Designing a minibinder for alpha-ribazole phosphatase

The binder covers a surface of alpha-ribazole phosphatase built mainly from helices and loops, where aromatic rings lie among arginines and histidines. The target comes from Pseudomonadota, and the binder is a helical protein of 81 residues.

Target sequence: MPTLIDLIRHGEPVGGHRYRGHRDDPLSEKGWSQMRAAVGEDCPWDRIMSSPLKRCAEFAHELSQRYGRPLQLDERLKEISFGAWEGSTAAEVREREPEAFRRFYEDPVRHTPPGAEPFLDFRDRVIAAWEELLNRHGGEHVLVVAHAGTMRMMIRYVLGMPLETVFRIHVPNAGISRIQVGGEGPRERLQLLFHGANLPA

Starting binder sequence: GIVDLEELMEKYDRYEVARILLEELKEGNIDEFSEDELARAFQFIFFNGDSNPSEEDKKIKDELFDFMFDNGIDAPFPSMF

The two are predicted to dock like this:
Amino acid sequence: MPTLIDLIRHGEPVGGHRYRGHRDDPLSEKGWSQMRAAVGEDCPWDRIMSSPLKRCAEFAHELSQRYGRPLQLDERLKEISFGAWEGSTAAEVREREPEAFRRFYEDPVRHTPPGAEPFLDFRDRVIAAWEELLNRHGGEHVLVVAHAGTMRMMIRYVLGMPLETVFRIHVPNAGISRIQVGGEGPRERLQLLFHGANLPA
Amino acid sequence: GIVDLEELMEKYDRYEVARILLEELKEGNIDEFSEDELARAFQFIFFNGDSNPSEEDKKIKDELFDFMFDNGIDAPFPSMF
């Protein structure tokens, strides 16, 4: 049986456009609507994995309770930490820290915001969670409720993309991606079946 | 200006798109562009990976960056993360 991993990005959180990272804003009313519309009335998943942050975990919990599927929270699925920038708008950060702001946008892989999580550390923890998921849940169809950064790291890894190109992956709120893993050797068959869609009927 | 950013991104490289976008924004034509169009153009210009600009191209990118953020044309960009 092939392993199917579905990734879904959380819907829009409360508070508008801010750097969040580990800041624990819940889903807005619009965010809830986005998530419910994306999933509809179906639950093809044998189990649910989720970031513990409210914008992911609250929906994951609702889905788990509604369909009786096991739910596991995993700290390694959290979005990249933005450190001192968490809770701020771009304008507020630029006013406060113009040099760090420019350096981040010039090269976010190499230029870590003050107090934030280095991009390579983020990559490593997300891939560790991905590998453990595959090792423990082979032959299952698993839903992972996570963040744009988390999904970019997993998809990049699956596709063999250089890390510097990770932002070429556009990850819409409540967008679903499906990855198939199978074959005889480790990861012999590895395919992204679709990206940024609603759950297929 | 009557400019379709998606059409430009299909036809031109990131630096030519940046130059045209900067000119349109300086003319006050921001309301022609949706937040989604601006976010996609921003990703294409600034976050598209490998970048080895000439000095002139880097100057255009830097000027666009400064203009956008100085004028509050930045609201959707934190939500890319």

Every structure and binding outcome here is computed; none is measured. Each round makes one or more substitutions in the baseline, the best binder so far, and compares the variant with it.

1. Is Asn48 to Gly a favourable change for binding? Yes, it is predicted to be favourable, and Gly48 enters the baseline. This loop position gives up a backbone hydrogen bond to target Arg168, but binder Gln43 gains hydrogen bonds to target Ile169 and His170, and binder Arg40 settles against that histidine. Glycine's flexibility may let the preceding helix sit better.

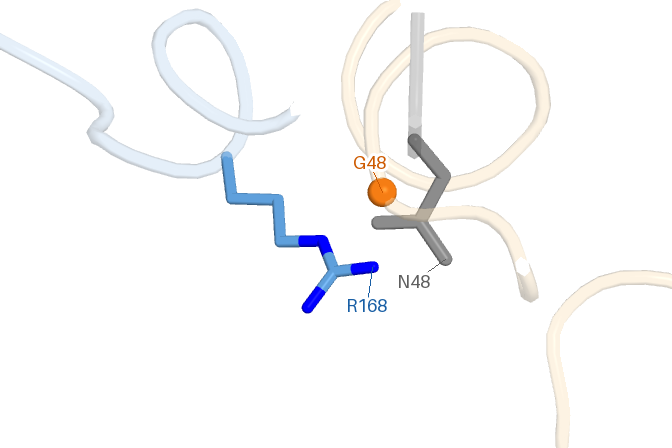
Asn48 to Gly beside target Arg168, with the old side chain gray, the new residue orange and target residues blue. The close-ups each come from a single predicted structure, whose polar contacts are dashed; the text counts only contacts that most of the models share.

2. Will Gln43 to Leu let the binder engage the target more strongly? No, less strongly, by prediction. In helix 3, glutamine hydrogen-bonds to target His170 and the backbone of target Phe167 and Ile169. Leucine offers only nonpolar contact with Phe167, which seems a poor trade in this baseline.

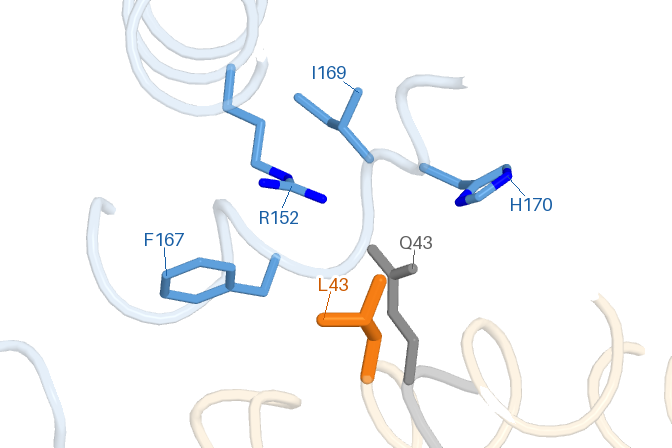
Gln43 to Leu, with target Arg152, Phe167, Ile169 and His170.

3. Does a variant combining Phe42 to Arg, Phe65 to Tyr and Ala75 to Gly gain or lose affinity? It loses a great deal of predicted affinity. Both original phenylalanines rest against target Tyr105, while the alanine only grazes target His17. The variant cannot be placed reliably on the target. Disrupted aromatic packing is a plausible cause, but no single substitution can be blamed.

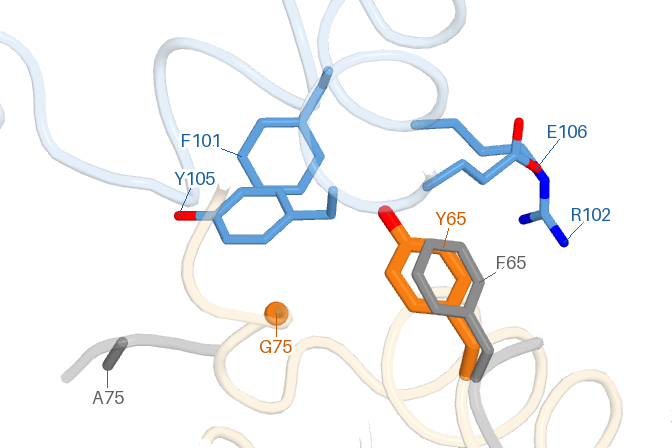
Phe65 to Tyr and Ala75 to Gly, overlaid on the baseline pose, with target Phe101, Arg102, Tyr105 and Glu106.

4. Is Glu35 to Arg neutral as far as binding goes? No, it is modelled as highly detrimental. This helix 3 position keeps its hydrogen bond to target His17 and even adds packing there, so the local contacts do not explain the loss. A positive charge may be unwelcome near this arginine-rich surface.

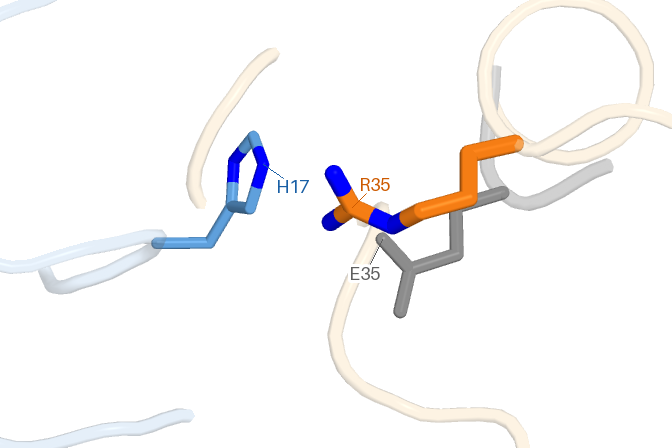
Glu35 to Arg beside target His17.

5. Does Arg40 to Lys favour binding? No, the prediction is unfavourable. Both positive side chains reach from helix 3 to lie against target His170, leaving no clear local explanation. Farther away, the salt bridge with target Arg94 passes from binder Asp74 to Asp70.

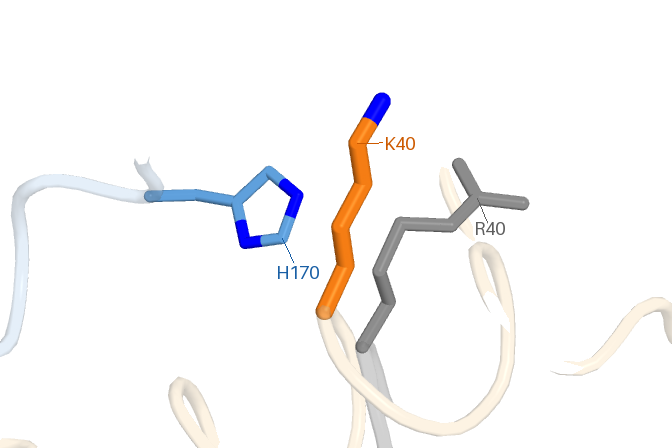
Arg40 to Lys beside target His170.

6. Will Gly49 to Asp make the binder hold on more strongly? No, it is expected to bind far less strongly. The glycine's backbone hydrogen-bonds to target Arg168, whereas aspartate hardly meets that residue despite its complementary charge. The loop may need a shape that glycine adopts more easily.

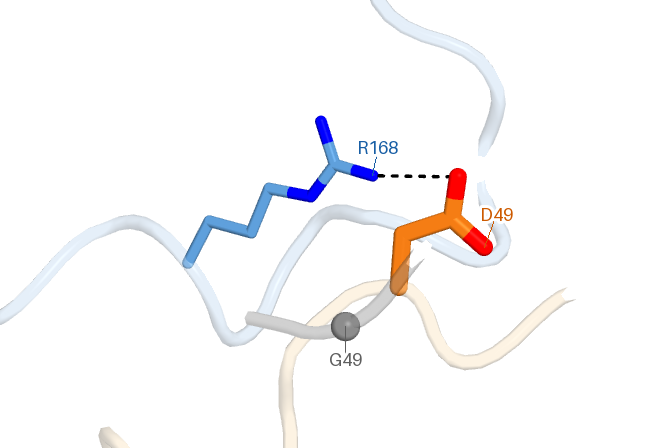
Gly49 to Asp beside target Arg168.

7. Does the Asp74 to Glu variant gain or lose affinity? It loses predicted affinity. In helix 5, aspartate forms a salt bridge with target Arg94 and touches target Phe101. Glutamate instead rests on target Ala91 and hydrogen-bonds to its backbone. The charge is unchanged, so the extra length is the likely difficulty.

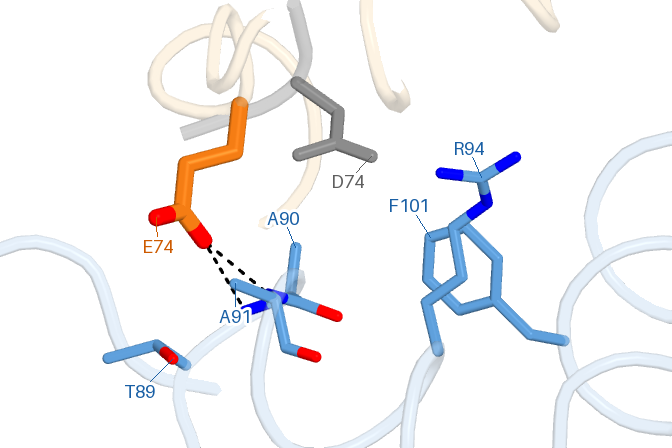
Asp74 to Glu, with target Thr89, Ala90, Ala91, Arg94 and Phe101.

8. Is Pro78 to Leu a neutral change? No, it is computed to be detrimental. Proline in helix 5 fits against target His17, Arg18, Tyr19 and Ala90; leucine keeps those partners and adds target Thr89. Wider contact need not mean a better fit, and leucine may be too bulky here.

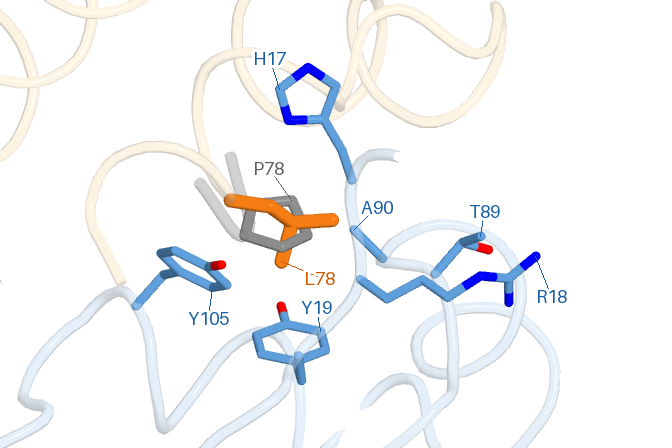
Pro78 to Leu, with target His17, Arg18, Tyr19, Thr89, Ala90 and Tyr105.

9. Is Asp66 to Gln favourable for binding? No, it is predicted to be very unfavourable. Aspartate in helix 4 forms a salt bridge with target Arg102, while uncharged glutamine finds no lasting partner. The lost charge pairing probably accounts for much of the drop.

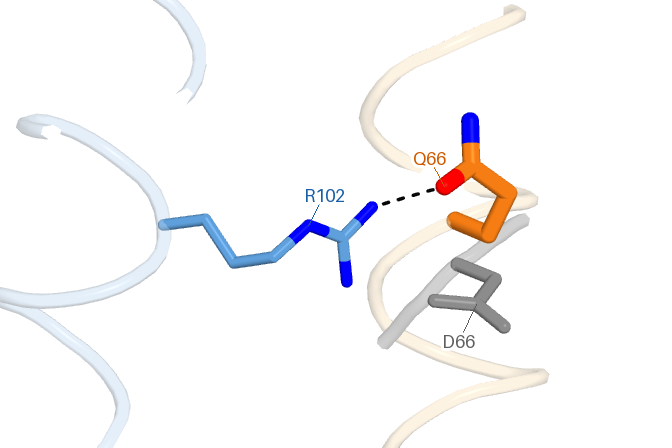
Asp66 to Gln beside target Arg102.

10. Will Phe69 to Leu let the binder engage more strongly? Yes, more strongly in the model, and Leu69 joins the baseline. Phenylalanine in helix 4 contacts target Phe101 and Tyr105; leucine nestles among target Ala90, Arg94 and Phe101. Binder Asp62 and Asp66 gain salt bridges to target Arg102 and Arg94 respectively, although binder Asp74 loses its own. The smaller hydrophobic side chain may seat the helix better, but those new bridges also appear in poorer variants and cannot be the whole explanation.

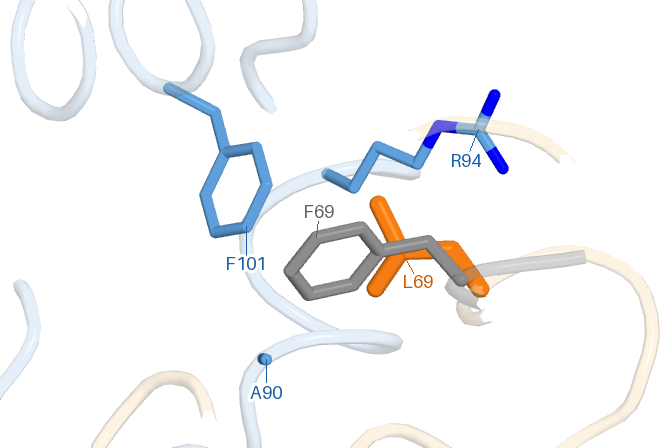
Phe69 to Leu, with the old binder overlaid on the new pose, beside target Ala90, Arg94 and Phe101.

11. Does combining Gln43 to Leu, Pro78 to Thr and Met80 to Ile gain or lose affinity? It gains predicted affinity, and all three pass into the baseline. Leu43 trades hydrogen bonds for packing against target Phe167 while still touching target His170. Thr78 stays against target Arg18 and Tyr19 but leaves His17. Ile80 keeps the backbone hydrogen bond to target Arg152 and gives up methionine's contact with Phe167. Binder Asp36 also gains a hydrogen bond to target His170. Leu43 alone fares worse in round 2, so its effect may depend on its neighbours, or the other substitutions may outweigh it.

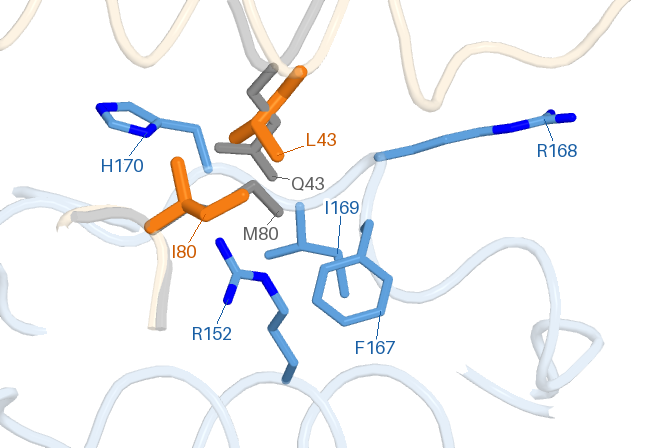
Gln43 to Leu and Met80 to Ile, with target Arg152, Phe167, Arg168, Ile169 and His170.

12. Are Glu35 to Asn, Leu43 to Tyr and Phe65 to Tyr neutral together? No, they are predicted to be very harmful. Position 35 loses its hydrogen bond to target His17, position 43 loses contact with target His170, and position 65 leaves target Tyr105. Any of these could matter, and their effects cannot be separated.

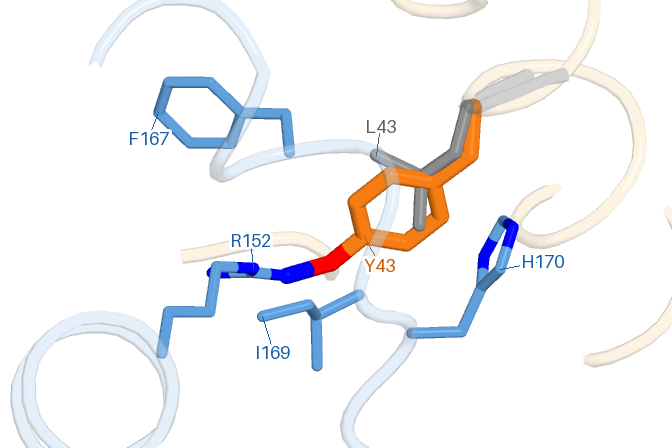
Leu43 to Tyr, with target Arg152, Phe167, Ile169 and His170.

13. Is Phe42 to Leu a favourable substitution? No, it is modelled as strongly unfavourable. The phenylalanine ring extends from helix 3 onto target Tyr105, whereas leucine makes no persistent contact with the target. Little else changes, suggesting that this position needs the ring's reach and flat face as well as its hydrophobicity.

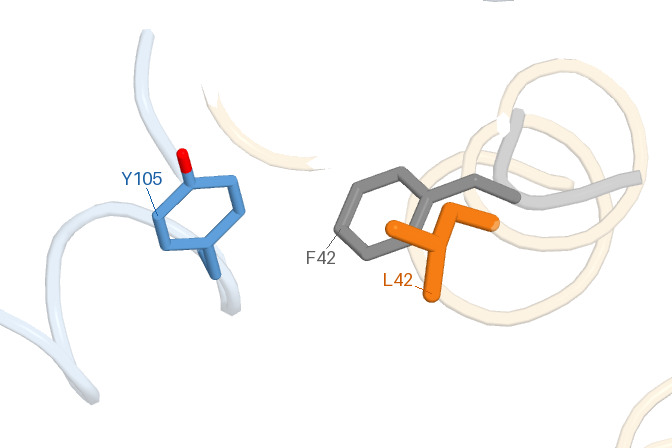
Phe42 to Leu beside target Tyr105.

14. Will Arg40 to Lys let the current baseline engage more strongly? No, about as strongly by prediction, so Arg40 stays. Either side chain leans on target His170. The same substitution is harmful in round 5, showing that an outcome can depend on the rest of the design.

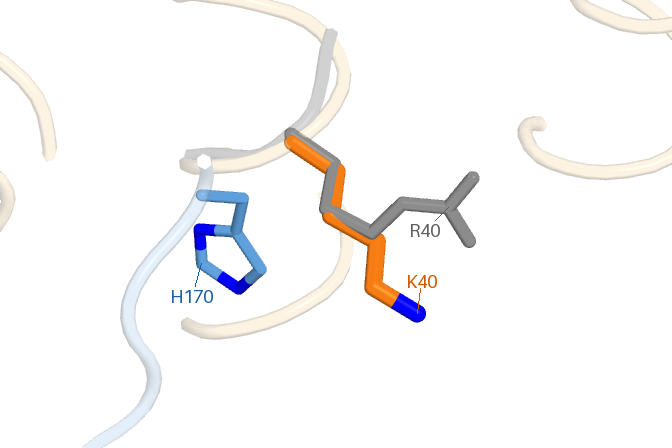
Arg40 to Lys next to target His170.

15. Does a variant with Phe65 to Leu, Asp66 to Asn and Leu69 to Lys gain or lose affinity? Its computed affinity falls sharply. In the baseline, these helix 4 residues cover target Ala90, Phe101 and Tyr105 and pair with target Arg94 and Arg102. No dependable bound arrangement emerges for the variant. Removing a ring and a negative charge while adding a positive charge near arginines probably undermines the whole patch.

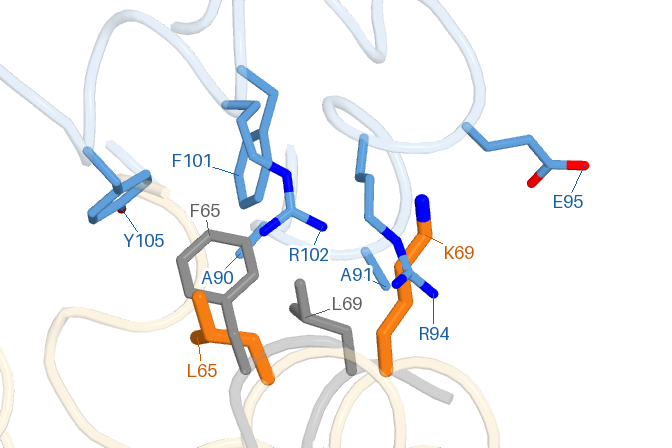
Phe65 to Leu and Leu69 to Lys, overlaid on the baseline pose, with target residues including Ala90, Arg94, Phe101, Arg102 and Tyr105.

16. Is Gly1 to Ser neutral for binding? Yes, it is predicted to be neutral, and the baseline keeps glycine. Neither residue at this end of the chain maintains contact with the target.

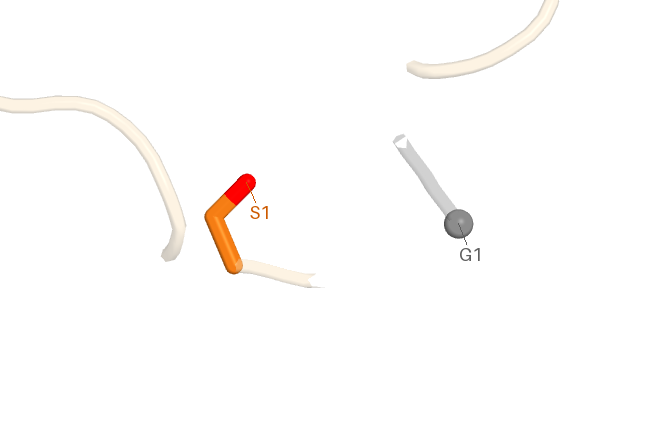
Gly1 to Ser, with the old binder overlaid on the new pose and no target residue near enough to draw.

17. Is Asp36 to Thr favourable for binding? It is modelled as neither favourable nor harmful, so Asp36 remains. Aspartate in helix 3 hydrogen-bonds to target His170, which threonine merely brushes. That bond appears dispensable.

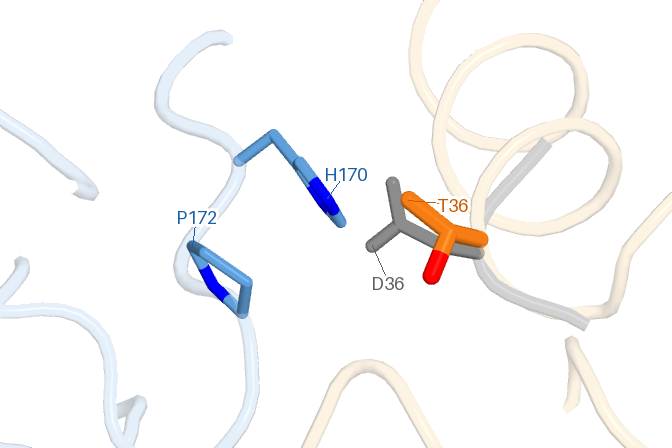
Asp36 to Thr, with target His170 and Pro172.

18. Will Arg40 to His strengthen the binder's hold? No, the expected strength is about the same, and the baseline stands. Histidine lies against target His170 just as arginine and lysine do, suggesting that this contact does not require a long, charged side chain.

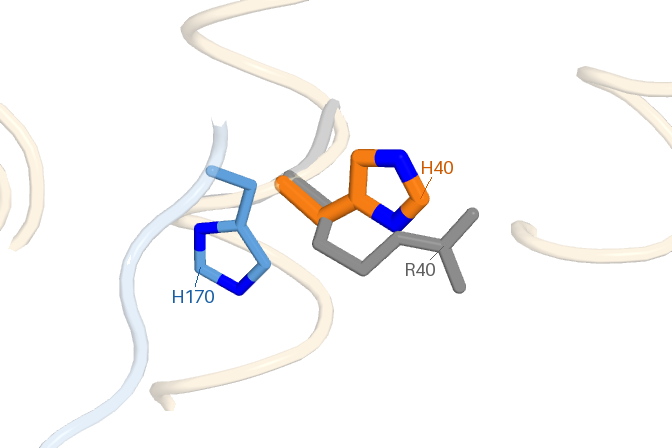
Arg40 to His beside target His170.

The best design overall comes from round 11 and carries Gln43 to Leu, Asn48 to Gly, Phe69 to Leu, Pro78 to Thr and Met80 to Ile. It is predicted to bind far better than the starting binder, and its interface is modelled with confidence.

Final binder sequence: GIVDLEELMEKYDRYEVARILLEELKEGNIDEFSEDELARAFLFIFFGGDSNPSEEDKKIKDELFDFMLDNGIDAPFTSIF

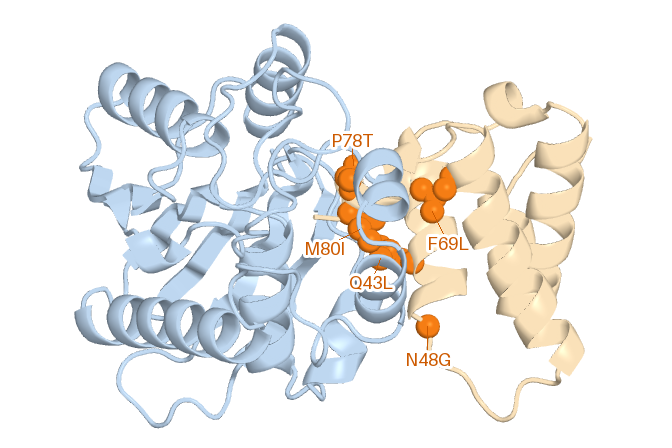
The whole final complex, with the target pale blue, the binder pale orange and side chains that differ from the start as orange spheres.

The predictions favour a binder that covers the target's aromatic rings with hydrophobic side chains and meets its arginines with acids. The clearest requirements are binder Phe42 against target Tyr105 and binder Asp66 paired with target Arg94 and Arg102, with binder Asp62 and Asp70 adding salt bridges. Beside target Phe101, leucine suits binder position 69 better than phenylalanine. Binder Phe65 looks worth keeping, though it is only ever replaced alongside other residues.

The predictions also favour glycine at binder loop positions 48 and 49, and Leu43, Thr78 and Ile80 as a set. Binder Phe47, Phe77 and Phe81 extend the aromatic packing, and the backbone at positions 79 and 80 bonds to target Arg9 and Arg152, although no round isolates these contacts. Binder positions 1, 36 and 40 tolerate the substitutions tried in the final design. Changes to avoid are removing the ring at 42 or the charge at 66, placing arginine at 35 or aspartate at 49, lengthening Asp74, and putting leucine at 78.